Designing an antibody Fv against a putative Oceanospirillaceae acetyltransferase

An aspartate on a helix of this putative Oceanospirillaceae acetyltransferase stands out in the binding site: both chains of the starting antibody Fv form salt bridges to it. All structures and outcomes here are computed predictions, and no binding was measured.

Target: MDINLRQVRNTEFDAVYGILHENATWLLSRDILQWPLDWLESISPVIKTSIDAGLFYAVEIDNEVAAVCEIKTAPEILWGNNQTEALYIHKLAIRRKYSDYGLGRNILDLIKSKAKQKNINFLRLDCVAHNDKLREYYESCGFNLEGIVDAGEVNLALYELYIQR

Starting design: VH: EVQLVQSGAEVKKPGESLKISCKGSGYTFINHAIGWVRQMPGKGLEWMGFISPEEDATNYAPSFQGQVTISADKSISTAYLQWSSLKASDTAMYYCARLSSSRYNRAYNSWGQGTLVTVSS VL: DIQMTQSPSSLSASVGDRVTITCRASQSIYKTLAWYQQKPGKAPKLLIYAASKLQSGVPSRFSGSGSGTDFTLTISSLQPEDFATYYCQQVLTLPKTFGQGTKVEIK

The predicted pose of the binder on its target:
């Protein structure tokens, strides 16, 4: 299986949104409100702007978009000090039919390679702190917990990966 | 303390324009969506739509799309609901409401006092 | 659009009674349901979010339950200040539809 990480085209909003919506719905069925559907709908213009700015990436399998993520160099305020150069990974979503393919680790490896090319030494991401399976997964990929942030009715776990050369 | 203060009651004639306001205080205005809710006399609550002030992005319920305009002025922490041509059927109480700062509480946890709009000839 | 049907449309009760109000969604909304209280001439007030979580400052006699399509608001011992109209709202997707309301009146 030959996979690459390519920028999403500005004609592919429906594919991106469909994968995000599919994942959000699956998480809701497991009582995990990582991406509330009304919130996802409300930020549709922001997603479109992010695609137009070249910040969304896709992985294809057999000419089909199998996964997406957003990669930024500017953090959300929850990281506080933004002097650390890092790639910030948001909205990493894999189509449910490809969930058992190990794509998550492969995508993270591709993002590591992108960071190396940019001389960036850190990857950062966050998730809902009570999503134990996702936290175990990120830790198995070499991410270290950097903190728990109170986001009101839920806590967010902040994770950072140091990229070894 | 979070407060939403709405403009005063309005008495209008059919065909007139109107813009009512909702001023937020005690929080960072751009971090919260503001929704608008209609309540016709003796009736229940109807969700009309909302604005996210940071993105200046709006969403409308289908029955209100093209009937009203929702907007905001970030410099004065104020959201607006506007009609270009009022109808008698627009007679109602109009509430603004603030979405929680948490992405994860999607209900409206602060409400304005309401603006009564009366449209009659 | 997701339709929300409340039952009953009104009920009469005495102080101290246990009151139960139901709300049914036209499709699964998981636990993304809110309950509001509205007194005459006043703005609505959030009571319950996420089907069962009590909003800060709301008395513990209010409780919510349910998941999927069927939800219940319970007032364990009705107080004089609880005579009001109650609304459910689905907050899963846009438009964020309300139920028709349930008026709780003094017997």
């Amino acid at each position: 299986m030959d996979i690459n990480l390519r920028q999403v085209r500005n004609t592919e909003f429906d594919a991106v949104y469909g994968i995000l919506h599919e994942n959000a719905t699956w998480l809701l069925s497991r009582d995990i409100l990582q991406w509330p559907l009304d919130w996802l709908e409300s930020i549709s213009p922001v997603i479109k702007t992010s695609i137009d700015a070249g910040l969304f990436y896709a992985v294809e399998i057999d000419n089909e978009v199998a996964a997406v993520c957003e990669i930024k160099t500017a953090p959300e305020i929850l990281w506080g000090n933004n002097q650390t150069e890092a790639l910030y990974i948001h909205k990493l979503a894999i189509r449910r039919k490809y969930s058992d393919y190990g794509l998550g680790r492969n995508i993270l490896d591709l993002i590591k390679s992108k960071a190396k090319q940019k001389n960036i030494n850190f990857l950062r991401l966050d998730c809902v702190a009570h999503n134990d399976k996702l936290r175990e997964y990120y830790e198995s990929c070499g991410f270290n917990l950097e903190g728990i942030v109170d986001a009101g009715e839920v806590n967010l776990a902040l994770y950072e990966l140091y990229i070894q050369r | 303390e979070v407060q939403l203060v709405q403009s005063g009651a309005e008495v209008k004639k059919p065909g007139e324009s109107l813009k009512i306001s909702c001023k937020g205080s005690g929080y960072t205005f751009i971090n919260h969506a503001i929704g608008w809710v209609r309540q016709m006399p003796g009736k229940g609550l109807e969700w009309m739509g909302f604005i996210s002030p940071e993105e200046d992005a709006t969403n409308y319920a289908p029955s209100f799309q093209g009937q009203v305009t929702i907007s905001a002025d970030k410099s004065i922490s104020t959201a607006y609901l506007q009609w270009s041509s009022l109808k008698a059927s627009d007679t109602a109480m109009y509430y603004c409401a603030r979405l929680s700062s948490s992405r994860y509480n999607r209900a409206y946890n602060s409400w304005g006092q309401g603006t009564l709009v009366t449209v009659s000839s | 659009d997701i339709q929300m049907t409340q039952s009953p449309s009104s009920l009469s009760a005495s102080v101290g009674d246990r009151v139960t109000i139901t709300c049914r969604a036209s499709q699964s909304i998981y636990k993304t349901l809110a309950w509001y209280q509205q007194k005459p001439g006043k703005a609505p007030k959030l009571l319950i979010y996420a089907a069962s979580k009590l909003q800060s400052g709301v008395p513990s006699r209010f409780s919510g339950s349910g998941s999927g399509t069927d939800f219940t608001l319970t007032i364990s011992s009705l107080q004089p200040e609880d005579f009001a109209t109650y609304y459910c709202q689905q907050v899963l997707t846009l438009p964020k539809t309300f139920g028709q309301g349930t008026k709780v009146e003094i017997k």

H: and L: mark the antibody's heavy and light chains, each numbered sequentially; unprefixed residues belong to the target. Initially, H:Arg106 and L:Lys96 pair with that aspartate, Asp38, while H:Tyr104 in CDR-H3 lies against Leu33, Gln34, Val128, Val154 and Leu156. Each variant is built from the running best and compared with it.

1. Q: What do H:Ile30Thr, H:His32Tyr, H:Tyr108Phe and L:Thr32Gly do? A: The variant ranks about the same, so the start remains the running best. None of these heavy-chain positions steadily touches the target, and glycine gives up only a glancing contact with Leu28.

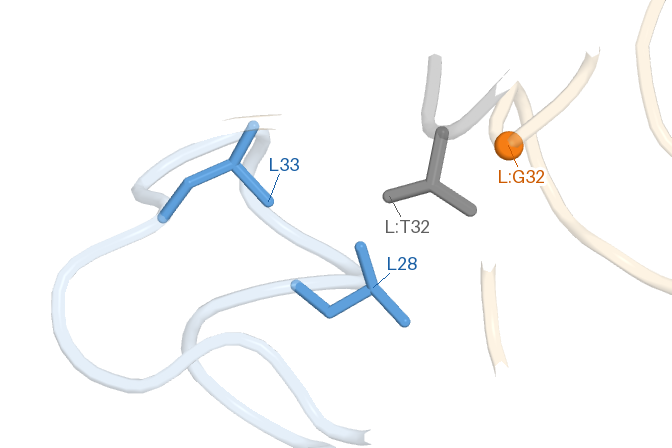
L:Thr32Gly near Leu28 and Leu33, with the old side chain gray, the new one orange and target residues blue. Here and below, any dashes link polar atoms that lie close in one sampled model; some don't hold up in repeat predictions, and the text doesn't count them.

2. Q: How do H:Asn31Glu, H:Ala107Asn and L:Thr93His fare? A: This variant is predicted to bind more tightly and becomes the running best. In CDR-L3, histidine keeps threonine's hydrogen bond to Glu41 and adds packing against Leu37 and Glu41. H:Glu31 grazes Ile77, while H:Asn107 makes no lasting contact. The ring's larger surface may help, though its effect is not isolated.

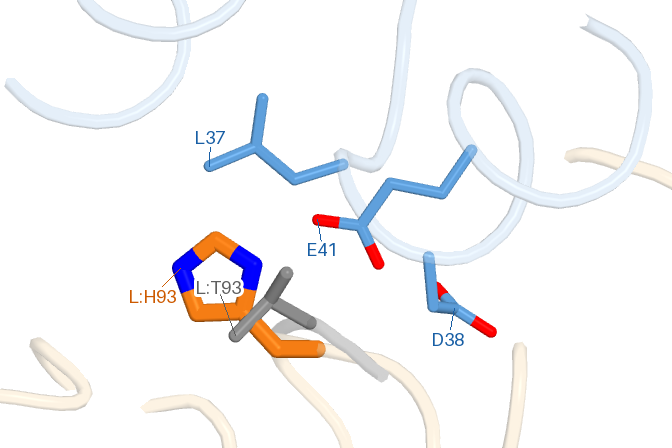
L:Thr93His with Leu37, Asp38 and Glu41.

3. Q: What follows from H:Arg103Tyr, H:Tyr104Val, H:Arg106Lys and L:Tyr49Asn? A: The variant ranks far lower and is dropped. It has no reliable pose, so only the old contacts offer clues. Both arginines rest against Trp39, H:Arg106 pairs with Asp38, and L:Tyr49 hydrogen-bonds to Glu153. Valine may be too small for the largely nonpolar patch under H:Tyr104.

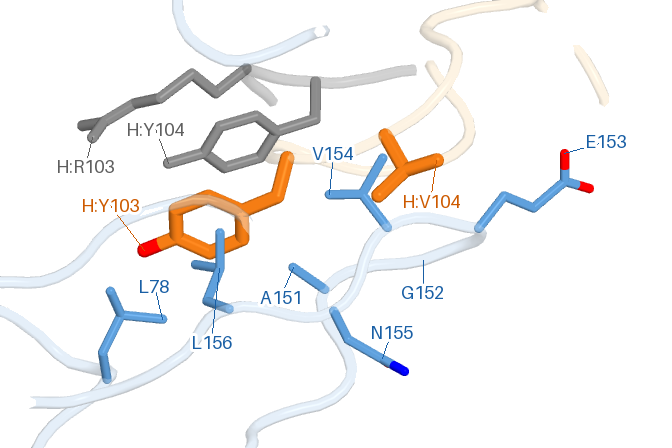
H:Tyr104Val and H:Arg103Tyr laid onto the earlier pose, with Ala151, Glu153, Val154 and Leu156.

4. Q: What about H:Tyr104Asn, H:Asn105Asp, L:Tyr30Glu and L:Thr32Ser? A: The variant is predicted to bind much more weakly and is set aside. Its placement is uncertain, but it lacks the rings that cover Val154 and Leu28. Aspartate might also repel Glu153, the hydrogen-bond partner of H:Asn105.

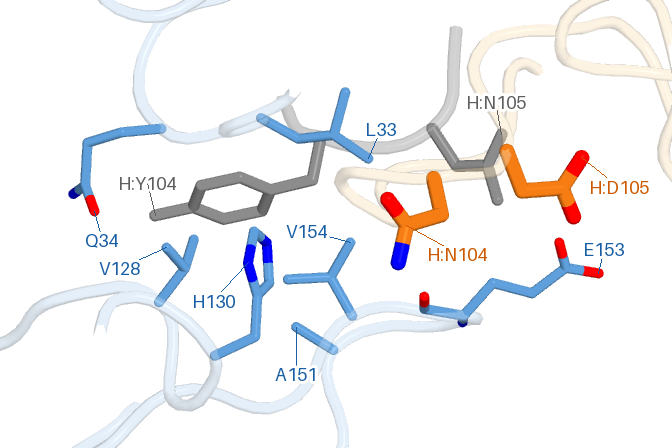
H:Tyr104Asn and H:Asn105Asp laid onto the earlier pose, with Gln34, Val128, Glu153 and Val154.

5. Q: What is the effect of H:Glu54Val, H:Arg106Tyr, L:Leu92Asn and L:Leu94Gly? A: They rank far lower, with no dependable pose, and are discarded. Tyrosine cannot reproduce arginine's salt bridge to Asp38. Removing the CDR-L3 leucines probably also costs packing along Leu37, Asp38, Glu41 and Ser42.

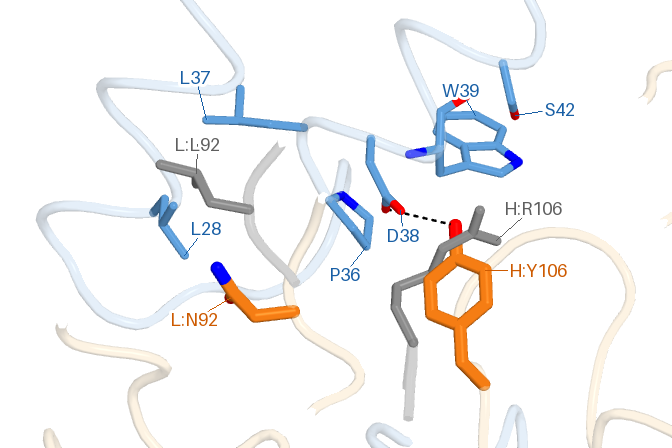
H:Arg106Tyr and L:Leu92Asn with Pro36, Leu37, Asp38 and Trp39.

6. Q: How do H:Arg103Phe, L:Leu92Trp and L:Leu94Met compare? A: Much weaker binding is predicted, and the running best stands. The original leucines hydrogen-bond through their backbones to Asp38 and Glu41. Differently shaped side chains might disturb that close approach, but the variant cannot be placed reliably enough to tell.

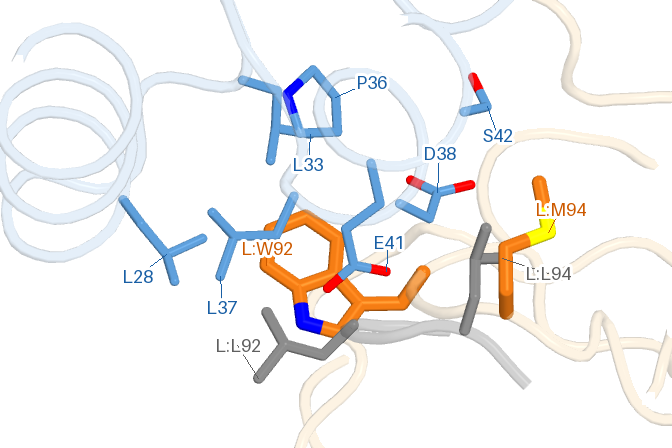
L:Leu92Trp and L:Leu94Met with Leu37, Asp38, Glu41 and Ser42.

7. Q: What does H:Ser102Ile do alone? A: The rank is essentially unchanged, and the substitution is not kept. Like serine, isoleucine at this CDR-H3 position only brushes Trp39. Elsewhere, H:Glu54 gains contact with Ile77 while H:Tyr104 loses Ala151.

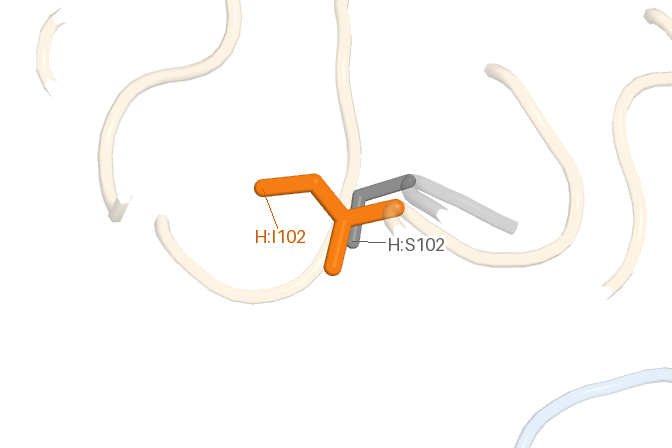
H:Ser102Ile, with no target residue close enough to draw.

8. Q: What comes of H:Asn59Asp, L:Tyr49Leu and L:Gln55Leu? A: The variant ranks far lower and is dropped. In CDR-H2, aspartate loses asparagine's hydrogen bond to the Ser42 backbone. Framework residue L:Leu49 still touches Glu153 but has no hydroxyl to bond with it, and H:Asn105 loses its own bond there. Stripping partners from this carboxylate is plausibly costly.

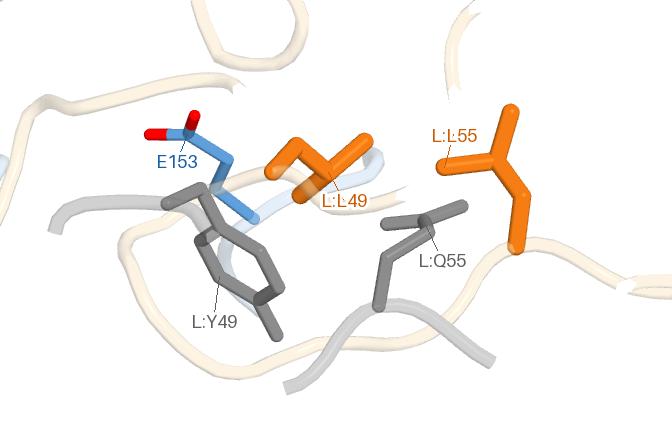
L:Tyr49Leu and L:Gln55Leu with Glu153.

9. Q: Where do H:Tyr104Leu, L:Gln55Asn, L:His93Lys and L:Lys96Tyr leave the design? A: It is predicted to bind far more weakly, so none is retained. The substitutions remove the ring beside Val154, the histidine bonded to Glu41 and the lysine paired with Asp38. Without a trustworthy pose, the contacts cannot show which matters most.

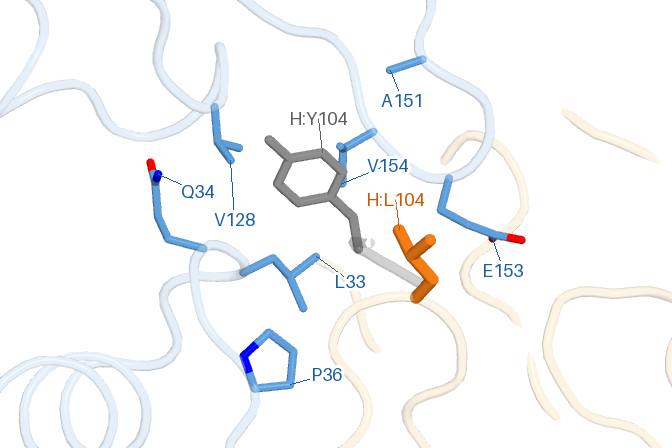
H:Tyr104Leu with Gln34, Val128, Ala151 and Val154.

10. Q: What if H:Tyr104Leu comes with H:Asn59Gln and L:Gln55Trp? A: This combination ranks far lower and is discarded. Leucine only skims Leu33, Gln34 and Pro36, losing tyrosine's packing against Val128, Ala151, Val154 and Leu156. H:Gln59 bonds to the backbone of Glu41 instead of Ser42, and position L:55 still just grazes Glu153. The lost packing suggests that hydrophobicity cannot replace the ring's reach.

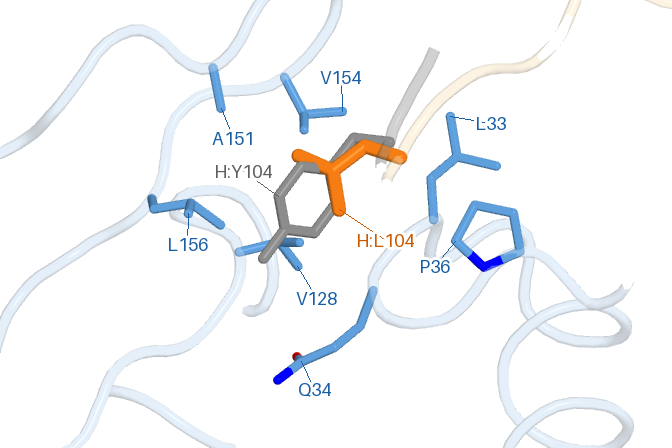
H:Tyr104Leu with Leu33, Gln34, Pro36, Val154 and Leu156.

11. Q: How do H:Asn59Leu, H:Asn105Ser and L:Thr32Ile fare? A: Weaker binding is predicted, and the running best stays. H:Ser105 keeps a hydrogen bond to Glu153, and L:Ile32 adds packing against Leu28 and Leu33. However, the H:Leu59 side chain cannot hydrogen-bond to Ser42, a loss that may outweigh the added contact.

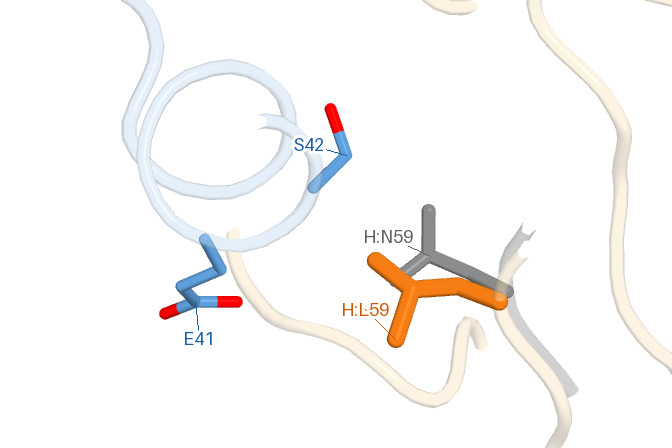
H:Asn59Leu with Glu41 and Ser42.

12. Q: What follows from H:Ile30Thr, H:Ser100Phe, H:Ser102Ile and L:Lys96Tyr? A: The variant ranks higher, and all four carry forward. The pose shifts: H:Ile102 settles against Trp39, L:Tyr96 replaces lysine's salt bridge to Asp38 with a hydrogen bond, and H:Tyr104 bonds to the Gln34 backbone. H:Thr30 and H:Phe100 make no steady contact. Since H:Ser102Ile alone is neutral, any benefit from it seems to depend on its companions.

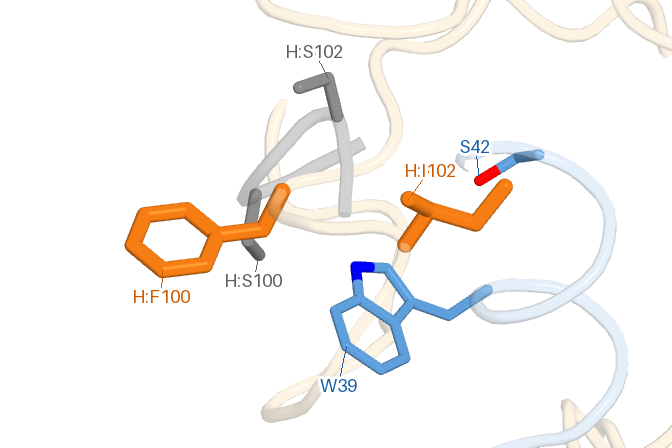
H:Ser102Ile and H:Ser100Phe with Trp39 and Ser42, the old binder laid onto the new pose.

13. Q: What about H:Ser52Leu, H:Pro53Leu and L:Leu92Asn? A: The variant is predicted to bind much more weakly and is set aside. L:Asn92 gives up leucine's packing against Leu28 and hardly reaches Asp38, while H:Arg106 switches its salt bridge from Asp38 to Glu153. Losing proline might also reshape CDR-H2.

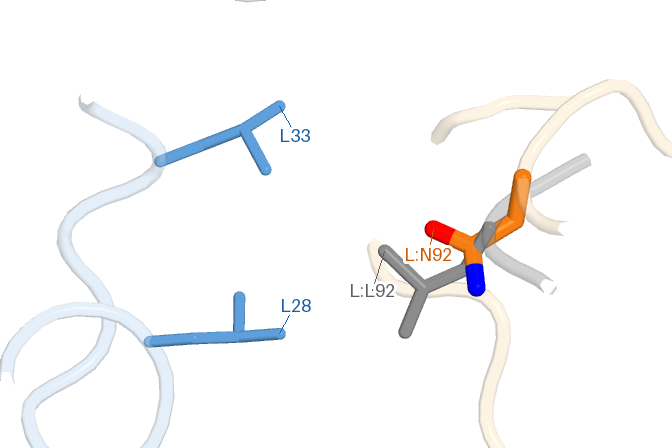
L:Leu92Asn with Leu28 and Leu33.

14. Q: What does L:Leu94Tyr do alone? A: Tighter binding is predicted, making this the running best. Tyrosine preserves leucine's packing and backbone hydrogen bond at Asp38 and adds a hydrogen bond to Glu41. Nearby, L:His93 gains a bond to Asp38, although H:Tyr104 loses Leu156. The gain belongs to this substitution, probably because its hydroxyl suits the acidic helix.

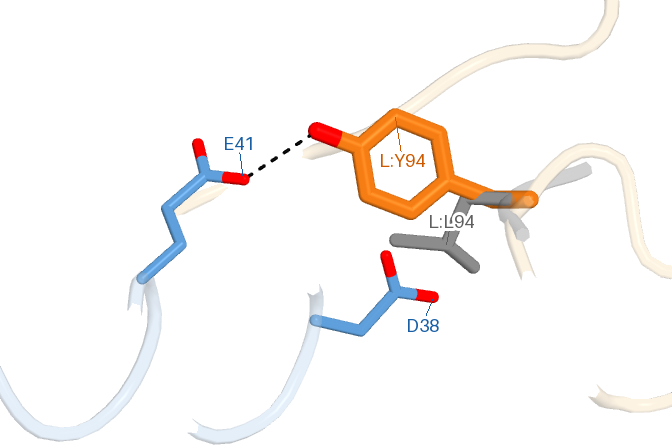
L:Leu94Tyr with Asp38 and Glu41.

15. Q: What is the effect of H:Tyr104Glu, L:Tyr30Leu and L:Lys31Arg? A: The variant ranks far lower and is dropped. No convincing pose emerges. Glutamate would bring charge to the nonpolar surface of Pro36, Ala151 and Val154. In CDR-L1, leucine cannot make tyrosine's hydrogen bond to the Leu28 backbone. Either could contribute.

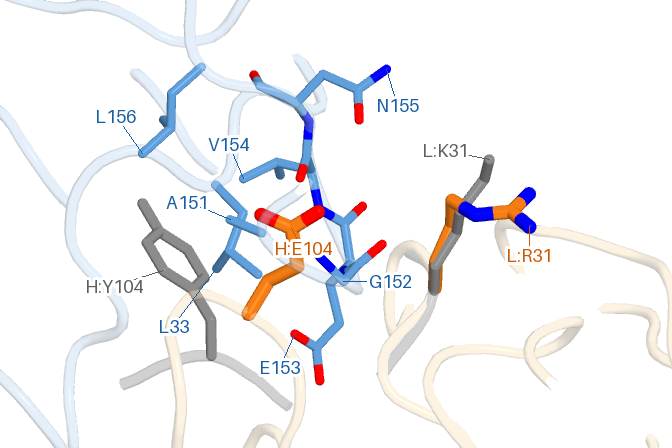
H:Tyr104Glu and L:Lys31Arg laid onto the earlier pose, with Leu33, Ala151, Glu153 and Val154.

16. Q: How does H:Ser52Tyr fare alongside the reversions H:Thr30Ile, H:Ile102Ser and L:Tyr96Lys? A: Far weaker binding is predicted, and the running best stands. In a shifted pose, serine loses isoleucine's packing across Asp38, Trp39 and Ser42, and lysine does not recover its salt bridge. H:Tyr52 meets Glu41, apparently without compensating.

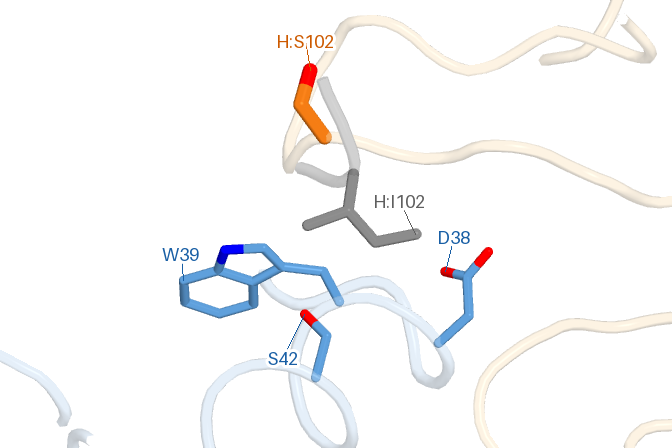
H:Ile102Ser with Asp38, Trp39 and Ser42.

The overall best is variant 14, which ranks far higher than the start and has a confidently predicted interface. It carries H:Ile30Thr, H:Asn31Glu, H:Ser100Phe, H:Ser102Ile, H:Ala107Asn, L:Thr93His, L:Leu94Tyr and L:Lys96Tyr.

Final design: VH: EVQLVQSGAEVKKPGESLKISCKGSGYTFTEHAIGWVRQMPGKGLEWMGFISPEEDATNYAPSFQGQVTISADKSISTAYLQWSSLKASDTAMYYCARLFSIRYNRNYNSWGQGTLVTVSS VL: DIQMTQSPSSLSASVGDRVTITCRASQSIYKTLAWYQQKPGKAPKLLIYAASKLQSGVPSRFSGSGSGTDFTLTISSLQPEDFATYYCQQVLHYPYTFGQGTKVEIK

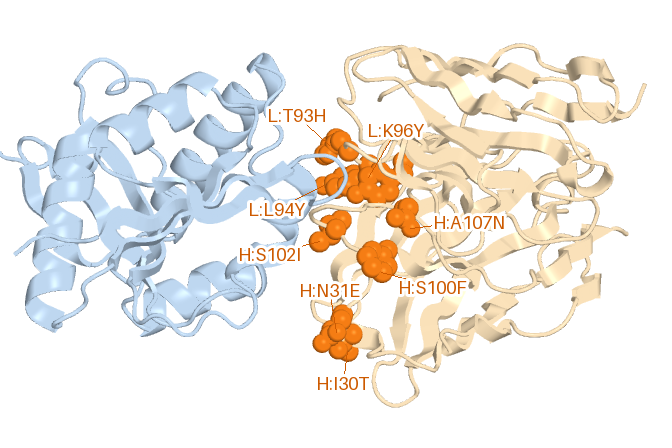
The final complex, with the target pale blue, the binder pale orange and side chains that differ from the start as orange spheres.

The predictions favor rings that both pack and hydrogen-bond around Asp38 and Glu41: L:His93, L:Tyr94 and L:Tyr96. Of these, only L:Tyr94 is tested alone. In that setting, nonpolar H:Ile102 appears to suit the neighboring Trp39 and Ser42.

At the target's loops, they favor tyrosine at H:104, covering Pro36, Ala151 and Val154 while bonding to the Leu33 and Gln34 backbones. L:Tyr30 plays a similar part at Leu28. The backbones of H:Asn105 and H:Arg106 hold Glu153, and positively charged L:Lys53 pairs with Asp150.

The predictions argue against smaller or charged replacements for H:Tyr104, against replacing L:Tyr30, L:Leu92, H:Asn59, H:Arg103 or H:Arg106, and against depriving Glu153 of hydrogen bonds. These warnings all come from combined substitutions, so each position's share remains an inference.